Designing a minibinder against a bacterial IclR family transcriptional regulator

Target, an IclR family transcriptional regulator: MKSPVQEKEKPASSPTAPAVEQAAQLLFCLQKNKGNDMGLTAICKGIGIHKSKGYSILNALAKYDLVTRDNASKTYSLGPALMPLAQKAKEKFDITAIARDHLQELSEATKTSVLLGIICNDQVFITGKYDGNDKVSVTVNLYQSLPITHGSHGKAVFGYLTPEEQERLLFSGQIFFHGNPEDFDADQLKSELIFCREKGYAMDQGKMSPGINAVSSPIFDHNGEAAACIIILGTFQEDRFEVFGKMIAETGRMISRQLGARI

Starting binder: SRQLQKDLGDMFLLLFKLYQKGYMSNETVHETIADLRAAVARQPGVTHAQFVALARATLRSYKGKVKLTDAQFEKVIRSIR

Predicted complex (target, then binder):
Amino acid sequence: MKSPVQEKEKPASSPTAPAVEQAAQLLFCLQKNKGNDMGLTAICKGIGIHKSKGYSILNALAKYDLVTRDNASKTYSLGPALMPLAQKAKEKFDITAIARDHLQELSEATKTSVLLGIICNDQVFITGKYDGNDKVSVTVNLYQSLPITHGSHGKAVFGYLTPEEQERLLFSGQIFFHGNPEDFDADQLKSELIFCREKGYAMDQGKMSPGINAVSSPIFDHNGEAAACIIILGTFQEDRFEVFGKMIAETGRMISRQLGARI
Amino acid sequence: SRQLQKDLGDMFLLLFKLYQKGYMSNETVHETIADLRAAVARQPGVTHAQFVALARATLRSYKGKVKLTDAQFEKVIRSIR
Repeated sequence: MKSPVQEKEKPASSPTAPAVEQAAQLLFCLQKNKGNDMGLTAICKGIGIHKSKGYSILNALAKYDLVTRDNASKTYSLGPALMPLAQKAKEKFDITAIARDHLQELSEATKTSVLLGIICNDQVFITGKYDGNDKVSVTVNLYQSLPITHGSHGKAVFGYLTPEEQERLLFSGQIFFHGNPEDFDADQLKSELIFCREKGYAMDQGKMSPGINAVSSPIFDHNGEAAACIIILGTFQEDRFEVFGKMIAETGRMISRQLGARI
Repeated sequence: SRQLQKDLGDMFLLLFKLYQKGYMSNETVHETIADLRAAVARQPGVTHAQFVALARATLRSYKGKVKLTDAQFEKVIRSIR
């Protein structure tokens, strides 16, 4: 939802800044436009303000390079000052930095090793490692790459990959989701992907590494795309999968929301 | 769309199953995928029902290269839903 209306009145008055709110709406109006510049009339119609006020706000934004006006066409687009602002905001909203405390807490609560993996092409690149009291912590290292065709981490992200990526992974190499490639069962994977979409986590019962169980959950970015995953690893028994699965899925949702995902 | 991603993924898994069992060659699978993706690309905003129709039609066009009886082939077609 939009603007409030907000709504309503406040018992203790907070200052409001209608022009600042409208300036923000103008920026998002330009961001949502399908790539073409917008004229004053279209912008003002899109956010429901009078042209004279819209012109004044656009001039103020242009003074600080938050919008750019093309004088020949009399249209506006997002301006270059947004790039350094976004870079500064990105420093605060880095996935590894945002996830750190959540994943440390998860590791302590489950008494397991918890990993953060960034999705890059057909790999999951480990950028965070949070050790519990489990011996497994000595076998998976920071900056190790894990193939997406393996393990709970692969099953947690596969359903969210582009069709091109899915096709490449299925038809250009071997698939280890169920142990040896000969044991791969496409119907089983389909069921596991449905389960992950419904429950928010995927499981591996010793198929990637004998004696090591894993539970994984995707992290989504502000575009709603899977950008990373969380991995719980340990020697815990399969009766812990549901408890750990619920915990990792909730942790993944919290991190995703802090990254701007609408989930 | 997320629904289209799921629909394509499900279809890829079905085709892989047919390939793994020896009912379709690798070449036929890739041709089928290419034709299905082209058909989807020509229909922006394809619904799930429209996708099912496109997928069934695409696979039927390769019936002569699928090593199944007519009855088995129709069961596969009906499983696309």

Every structure and binding effect described here is predicted by computation rather than measured.

Problem 1. Asp10 lies in the binder's first helix. What does Asp10Pro do?

Solution. The mutation is predicted to impair binding. Asp10 rests against target Lys190, whereas the mutant has no reliable bound arrangement. Proline lacks the backbone amide hydrogen that a helix uses for hydrogen bonding, so it probably distorts this helix.

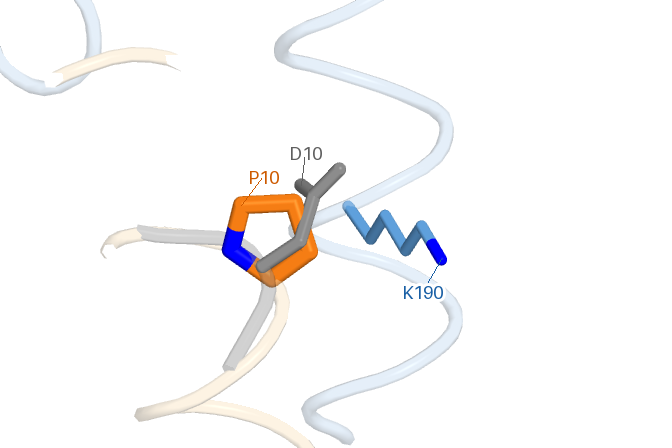
Asp10Pro is overlaid on the earlier design's pose near target Lys190, with the old side chain gray, the new one orange and the target blue. Here and below, any dashes link polar atoms that lie close in one sampled model; only those that persist from model to model count as bonds in the text.

Problem 2. How does Phe12Leu, also in the first helix, compare with the starting binder?

Solution. Predicted affinity rises sharply, and this mutant becomes the best design so far. Phe12 touches target Pro163 and Glu167, while Leu12 sits against Gln166, Glu167 and Leu170 on the same target helix. Binder Phe16 now reaches target Leu170, and binder Tyr19 and Asn26 reach target Phe171, although binder Ile33 loses its contacts. The smaller hydrophobic side chain seems to let the surfaces settle together more favorably.

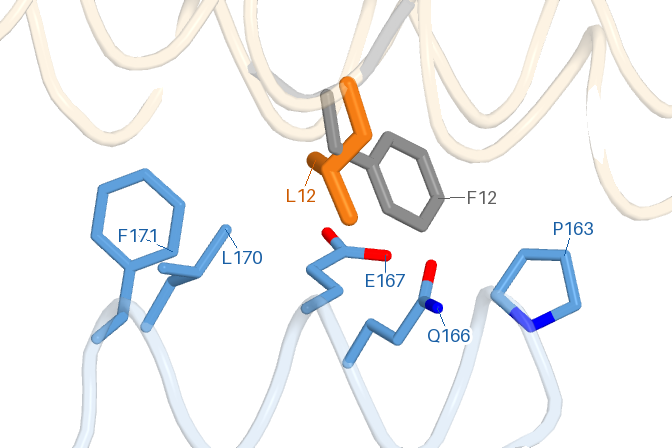
Phe12Leu is shown with target Pro163, Gln166, Glu167, Leu170 and Phe171.

Problem 3. With Leu12 carried forward, what follows from Gln5Thr near the start of the first helix?

Solution. The modelled interaction gets weaker. Gln5 lies against target Pro163, but threonine only grazes that residue and target Leu161 and Arg197. Binder Arg37 also loses a hydrogen bond to the backbone of target Pro163. Threonine may be too short here, and its branching next to the backbone suits a helix less well.

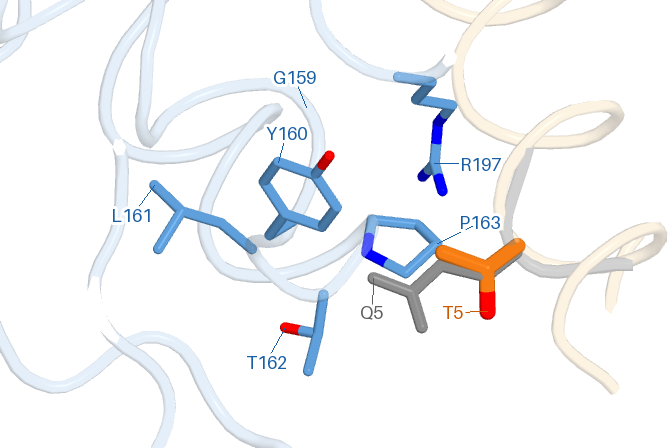
Gln5Thr appears with target residues including Leu161, Pro163 and Arg197.

Problem 4. Leu13Asn puts an amide in the middle of the binder's first helix. What is the effect?

Solution. Predicted affinity falls steeply. Leu13 packs against target Lys190, and the mutant cannot be placed on the target with confidence. The hydrocarbon stem of lysine can partner a nonpolar side chain, a role that the polar asparagine probably fills poorly.

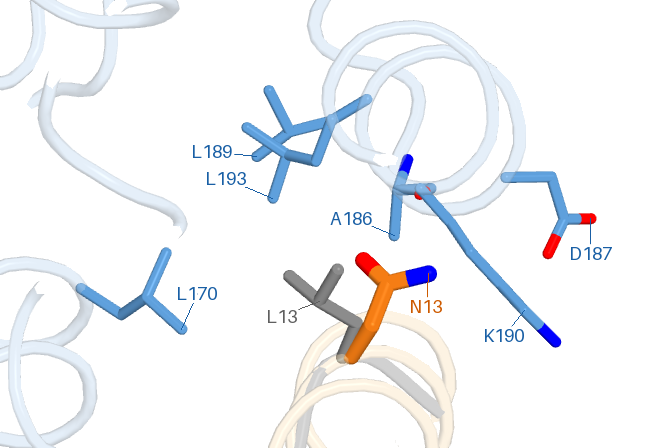
Leu13Asn is laid onto the earlier pose among target residues including Leu170, Ala186 and Lys190.

Problem 5. What happens with Leu12Arg, opposite target Glu167?

Solution. This mutation is predicted to destabilize the complex severely. Leu12 contacts target Gln166, Glu167 and Leu170, but no dependable pose emerges with arginine. Despite the nearby acid, the site appears to favor a compact hydrophobic group, which also fits leucine's advantage over phenylalanine.

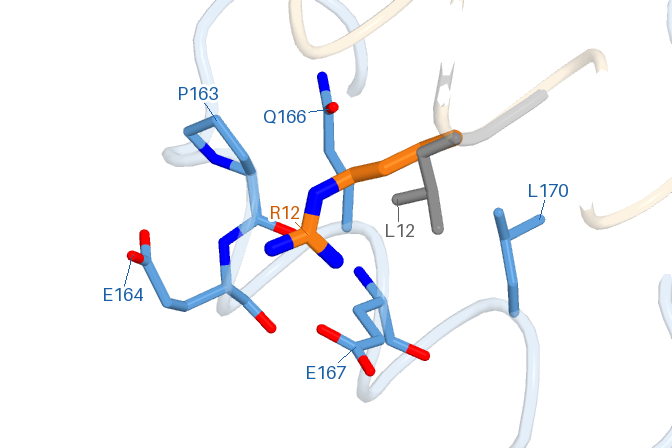
Leu12Arg is superimposed on the earlier pose beside target Gln166, Glu167 and Leu170.

Problem 6. Asn26 sits early in the binder's second helix. How does Asn26Lys fare?

Solution. The modelled interaction gets much stronger, and Lys26 joins Leu12 in the best design so far. Both asparagine and lysine lie against target Phe171, so the contacts do not explain the gain. A longer, positively charged side chain might suit the aromatic ring and the acidic target helix that bears it.

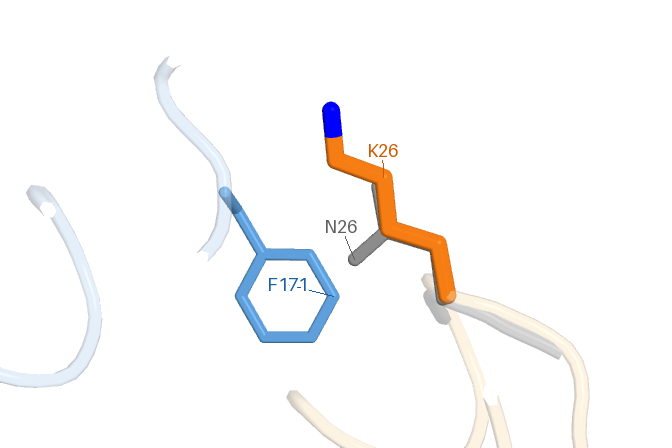
Asn26Lys is shown next to target Phe171.

Problem 7. One turn further along the second helix, what does His30Trp do?

Solution. Predicted affinity is lower than for the best design so far. Either side chain hydrogen bonds to target Glu167 and packs against both Glu167 and Phe171. With the partners unchanged, the cause is unclear, though the larger ring may fit less comfortably.

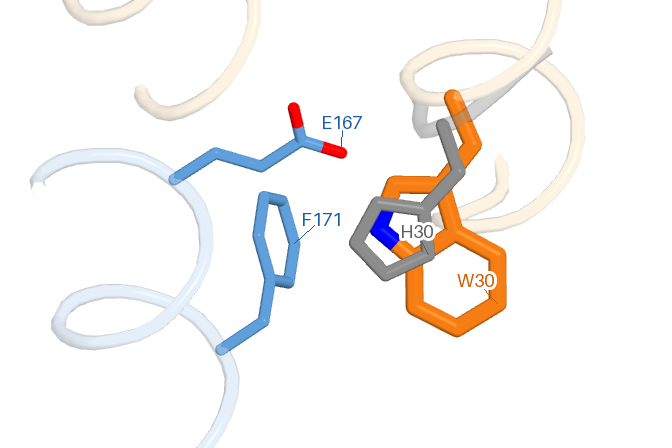
His30Trp appears with target Glu167 and Phe171.

Problem 8. Leu13Phe/His30Lys changes both of these binder helices. What is the result?

Solution. The pair is predicted to impair binding greatly. Phe13 keeps target Lys190, leaves Leu170 and reaches Phe158, Ala186, Leu189 and Leu193. Lys30 retains target Phe171 but loses histidine's hydrogen bond and packing with Glu167. Binder Asp10 gains a salt bridge to target Lys190, while binder Phe16 parts from target Ile175. Crowding at position 13 or the lost hydrogen bond could be responsible, and this mutant cannot separate them.

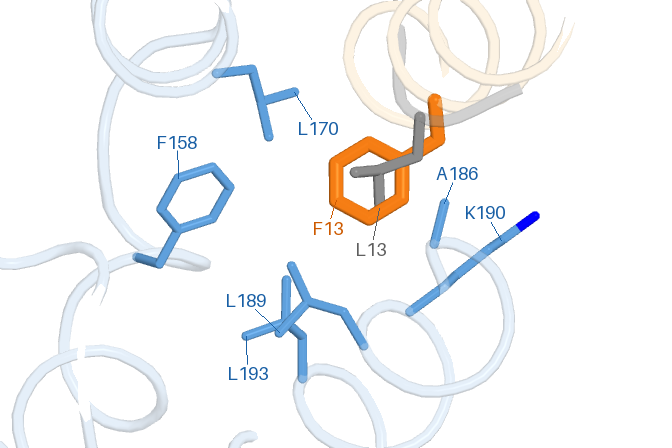
Leu13Phe is shown with target Phe158, Leu170, Ala186, Leu189, Lys190 and Leu193.

Problem 9. How does the binder respond to Leu8Phe/His30Tyr, again one mutation in each helix?

Solution. Predicted affinity falls. Phe8 touches target Pro163, as leucine does. Tyr30 stays against target Glu167 and Phe171 but lacks the hydrogen bond to Glu167, and binder Arg37 loses its bond to the backbone of target Pro163. These polar losses plausibly matter, although neither mutation can be blamed individually.

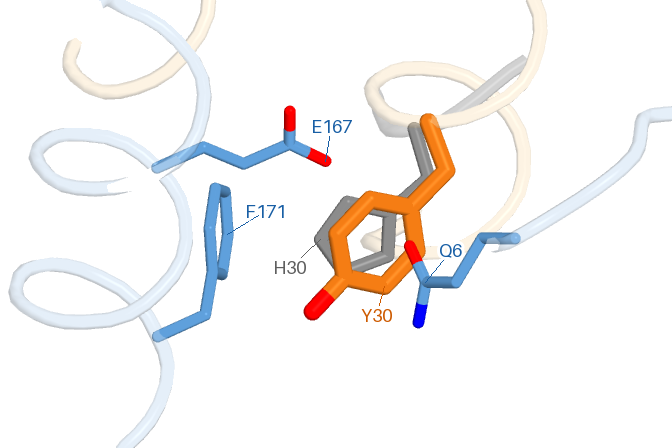
His30Tyr is drawn with target Gln6, Glu167 and Phe171.

Problem 10. Gln20Glu/Val29Glu adds an acid to each of the two helices. What happens?

Solution. The modelled interaction becomes far weaker. Binder Gln20 and Val29 contact target Phe184 and Phe171, respectively, and the mutant's placement is uncertain. Carboxylates are poor partners for aromatic faces and may also be repelled by the target's nearby glutamates. Either mutation or both could be at fault.

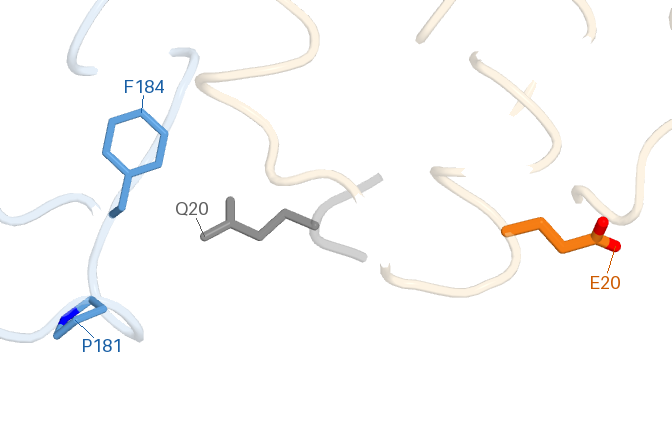
Gln20Glu is overlaid on the earlier pose near target Pro181 and Phe184.

Problem 11. What comes of Lys6Glu/Gln20Phe, toward opposite ends of the first helix?

Solution. Together they are predicted to stabilize the complex, and both are carried into the best design so far. Lys6 merely brushes target Ile194, whereas Glu6 packs against target Arg197 and forms a salt bridge with it. Phe20 keeps glutamine's contact with target Phe184 and adds Glu182. Binder Lys17 gains target Ala186, while binder Leu13 loses target Leu170. Charge pairing and added nonpolar packing are both plausible contributors.

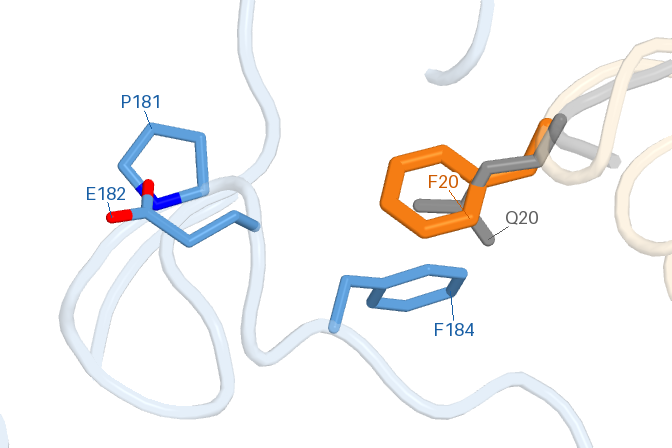
Gln20Phe is shown with target Pro181, Glu182 and Phe184.

Problem 12. Tyr19Glu/His30Lys puts an acid in the first helix and a base in the second. How does this mutant fare?

Solution. Predicted affinity falls a long way. Glu19 still touches target Phe171, as tyrosine does, but offers it a charge in place of a ring. Lys30 gives up histidine's hydrogen bond to target Glu167 and its packing with Glu167 and Phe171, only skimming target Val5 and Glu167. Binder Phe20 also loses target Glu182 and Phe184. Poorer packing and the missing bond probably both cost something, but each mutation's share is unknown.

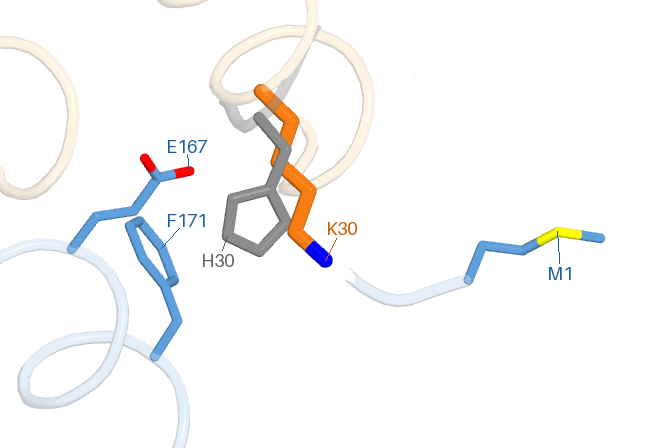
His30Lys is drawn with target Met1, Glu167 and Phe171.

Problem 13. Phe16Ile swaps one hydrophobic residue for another in the first helix. How does it compare?

Solution. Predicted affinity is much lower. Phe16 spans Leu170 and Phe171 on a target helix and Ile175 and Phe184 in the target's loops. Isoleucine holds only the helical pair. Binder Phe20 trades target Glu182 for Ile175, and binder Lys17 loses target Ala186. The ring's reach appears necessary to fill this hydrophobic patch.

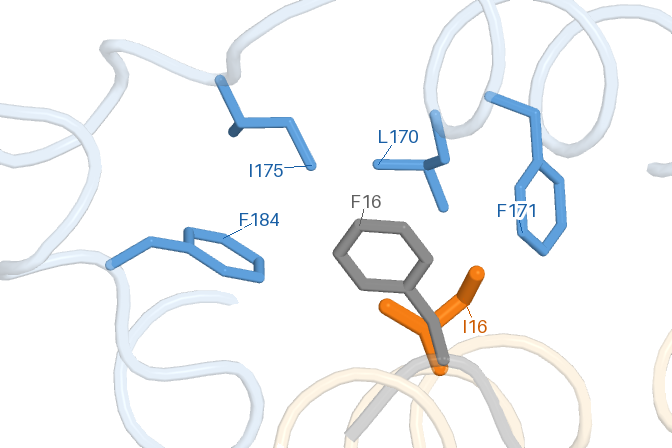
Phe16Ile appears with target Leu170, Phe171, Ile175 and Phe184.

Problem 14. What does Phe20Met do near the end of the first helix?

Solution. Predicted affinity is about the same, and the best design so far keeps Phe20. The ring rests on target Glu182 and Phe184, while methionine makes no lasting contact. Losing that packing costs little, which suggests that it contributes little.

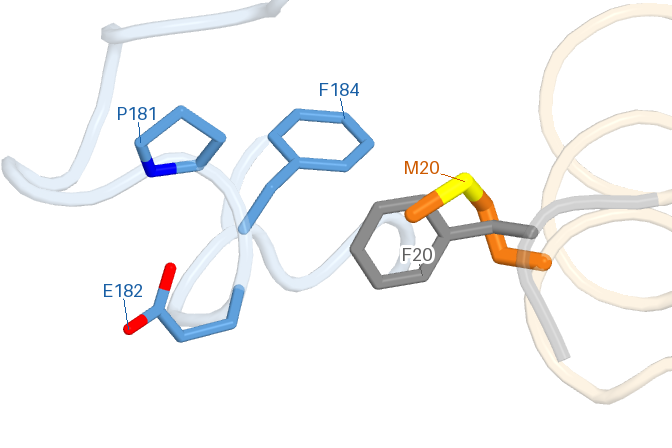
Phe20Met is shown near target Pro181, Glu182 and Phe184.

Problem 15. Phe20Leu/Thr28Ile pairs a mutation at the same site with one in the second helix. What is the effect?

Solution. The modelled interaction is essentially unchanged, and neither mutation is carried forward. Leu20 retains target Phe184 but not Glu182, and position 28 makes no consistent contact as either threonine or isoleucine. Position 20 again seems to tolerate different nonpolar side chains.

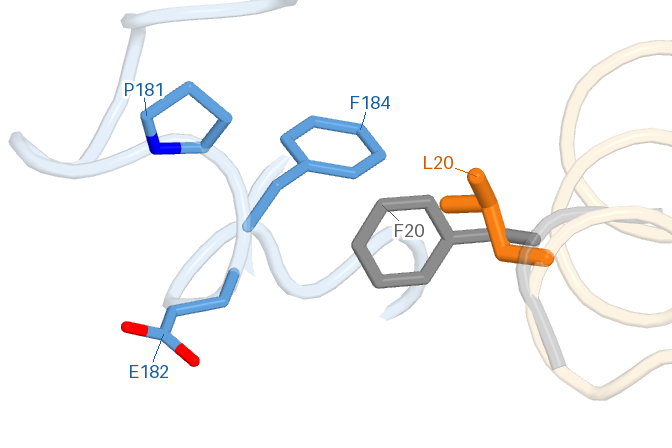
Phe20Leu appears beside target Pro181, Glu182 and Phe184.

Problem 16. What happens when Leu13Phe is made on its own?

Solution. It is predicted to destabilize the complex greatly. Leu13 lies against target Lys190, and the ring adds target Phe158, Leu189 and Leu193. Binder Asp10 exchanges its packing against Lys190 for a salt bridge, while binder Glu6 loses both its packing and its salt bridge with target Arg197. The bulkier residue may shift the first helix, so touching more of the target need not mean a better fit.

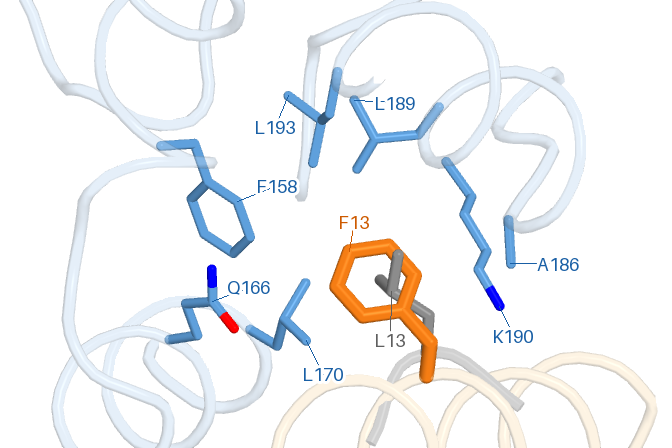
Leu13Phe is drawn among target residues including Phe158, Leu189, Lys190 and Leu193.

Problem 17. His30Met/Arg37His places both mutations in the second helix. What is the result?

Solution. The modelled interaction gets much weaker. His30 hydrogen bonds to target Glu167 and lies against Phe171, while binder Arg37 forms salt bridges with target Glu164 and Glu167. The mutant yields no trustworthy bound structure. Methionine cannot donate that hydrogen bond, and histidine is shorter than arginine and mostly uncharged, so either mutation could leave the target's acids without a partner.

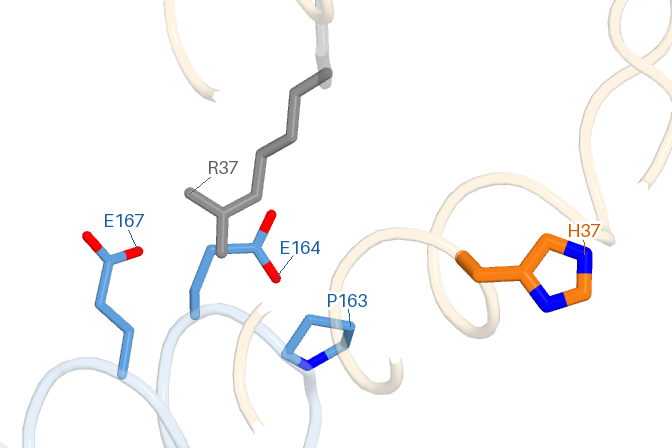
Arg37His is overlaid on the earlier pose near target Pro163, Glu164 and Glu167.

The best design overall is Lys6Glu/Phe12Leu/Gln20Phe/Asn26Lys, with a confidently modelled interface and a predicted affinity far higher than the starting binder's.

Final binder: SRQLQEDLGDMLLLLFKLYFKGYMSKETVHETIADLRAAVARQPGVTHAQFVALARATLRSYKGKVKLTDAQFEKVIRSIR

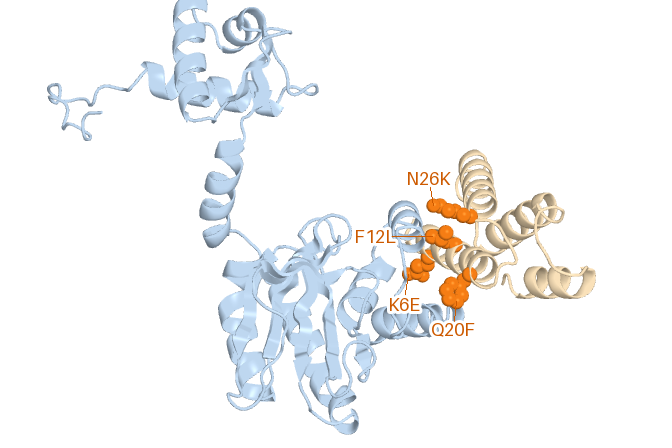
The whole final complex is shown with the target pale blue, the binder pale orange and the side chains that differ from the start as orange spheres.

The predictions favor a binder whose first helix presents nonpolar side chains of well-matched size. Leucine suits position 12, against target Gln166, Glu167 and Leu170, and position 13, against target Lys190. Phenylalanine at 16 covers the patch formed by target Leu170, Phe171, Ile175 and Phe184, while position 20 accepts phenylalanine, methionine or leucine.

Around that center, they favor lysine at 26 beside target Phe171, histidine at 30 bonded to target Glu167, and glutamine at 5 on target Pro163. Arginine at 37 facing target Glu164 and Glu167 and glutamate at 6 facing target Arg197 also look useful, though neither position is tested alone. They disfavor proline within the first helix, phenylalanine or polar side chains at 12 and 13, a smaller branched residue at 16, a larger ring at 30, and probably acids beside the target's aromatic rings.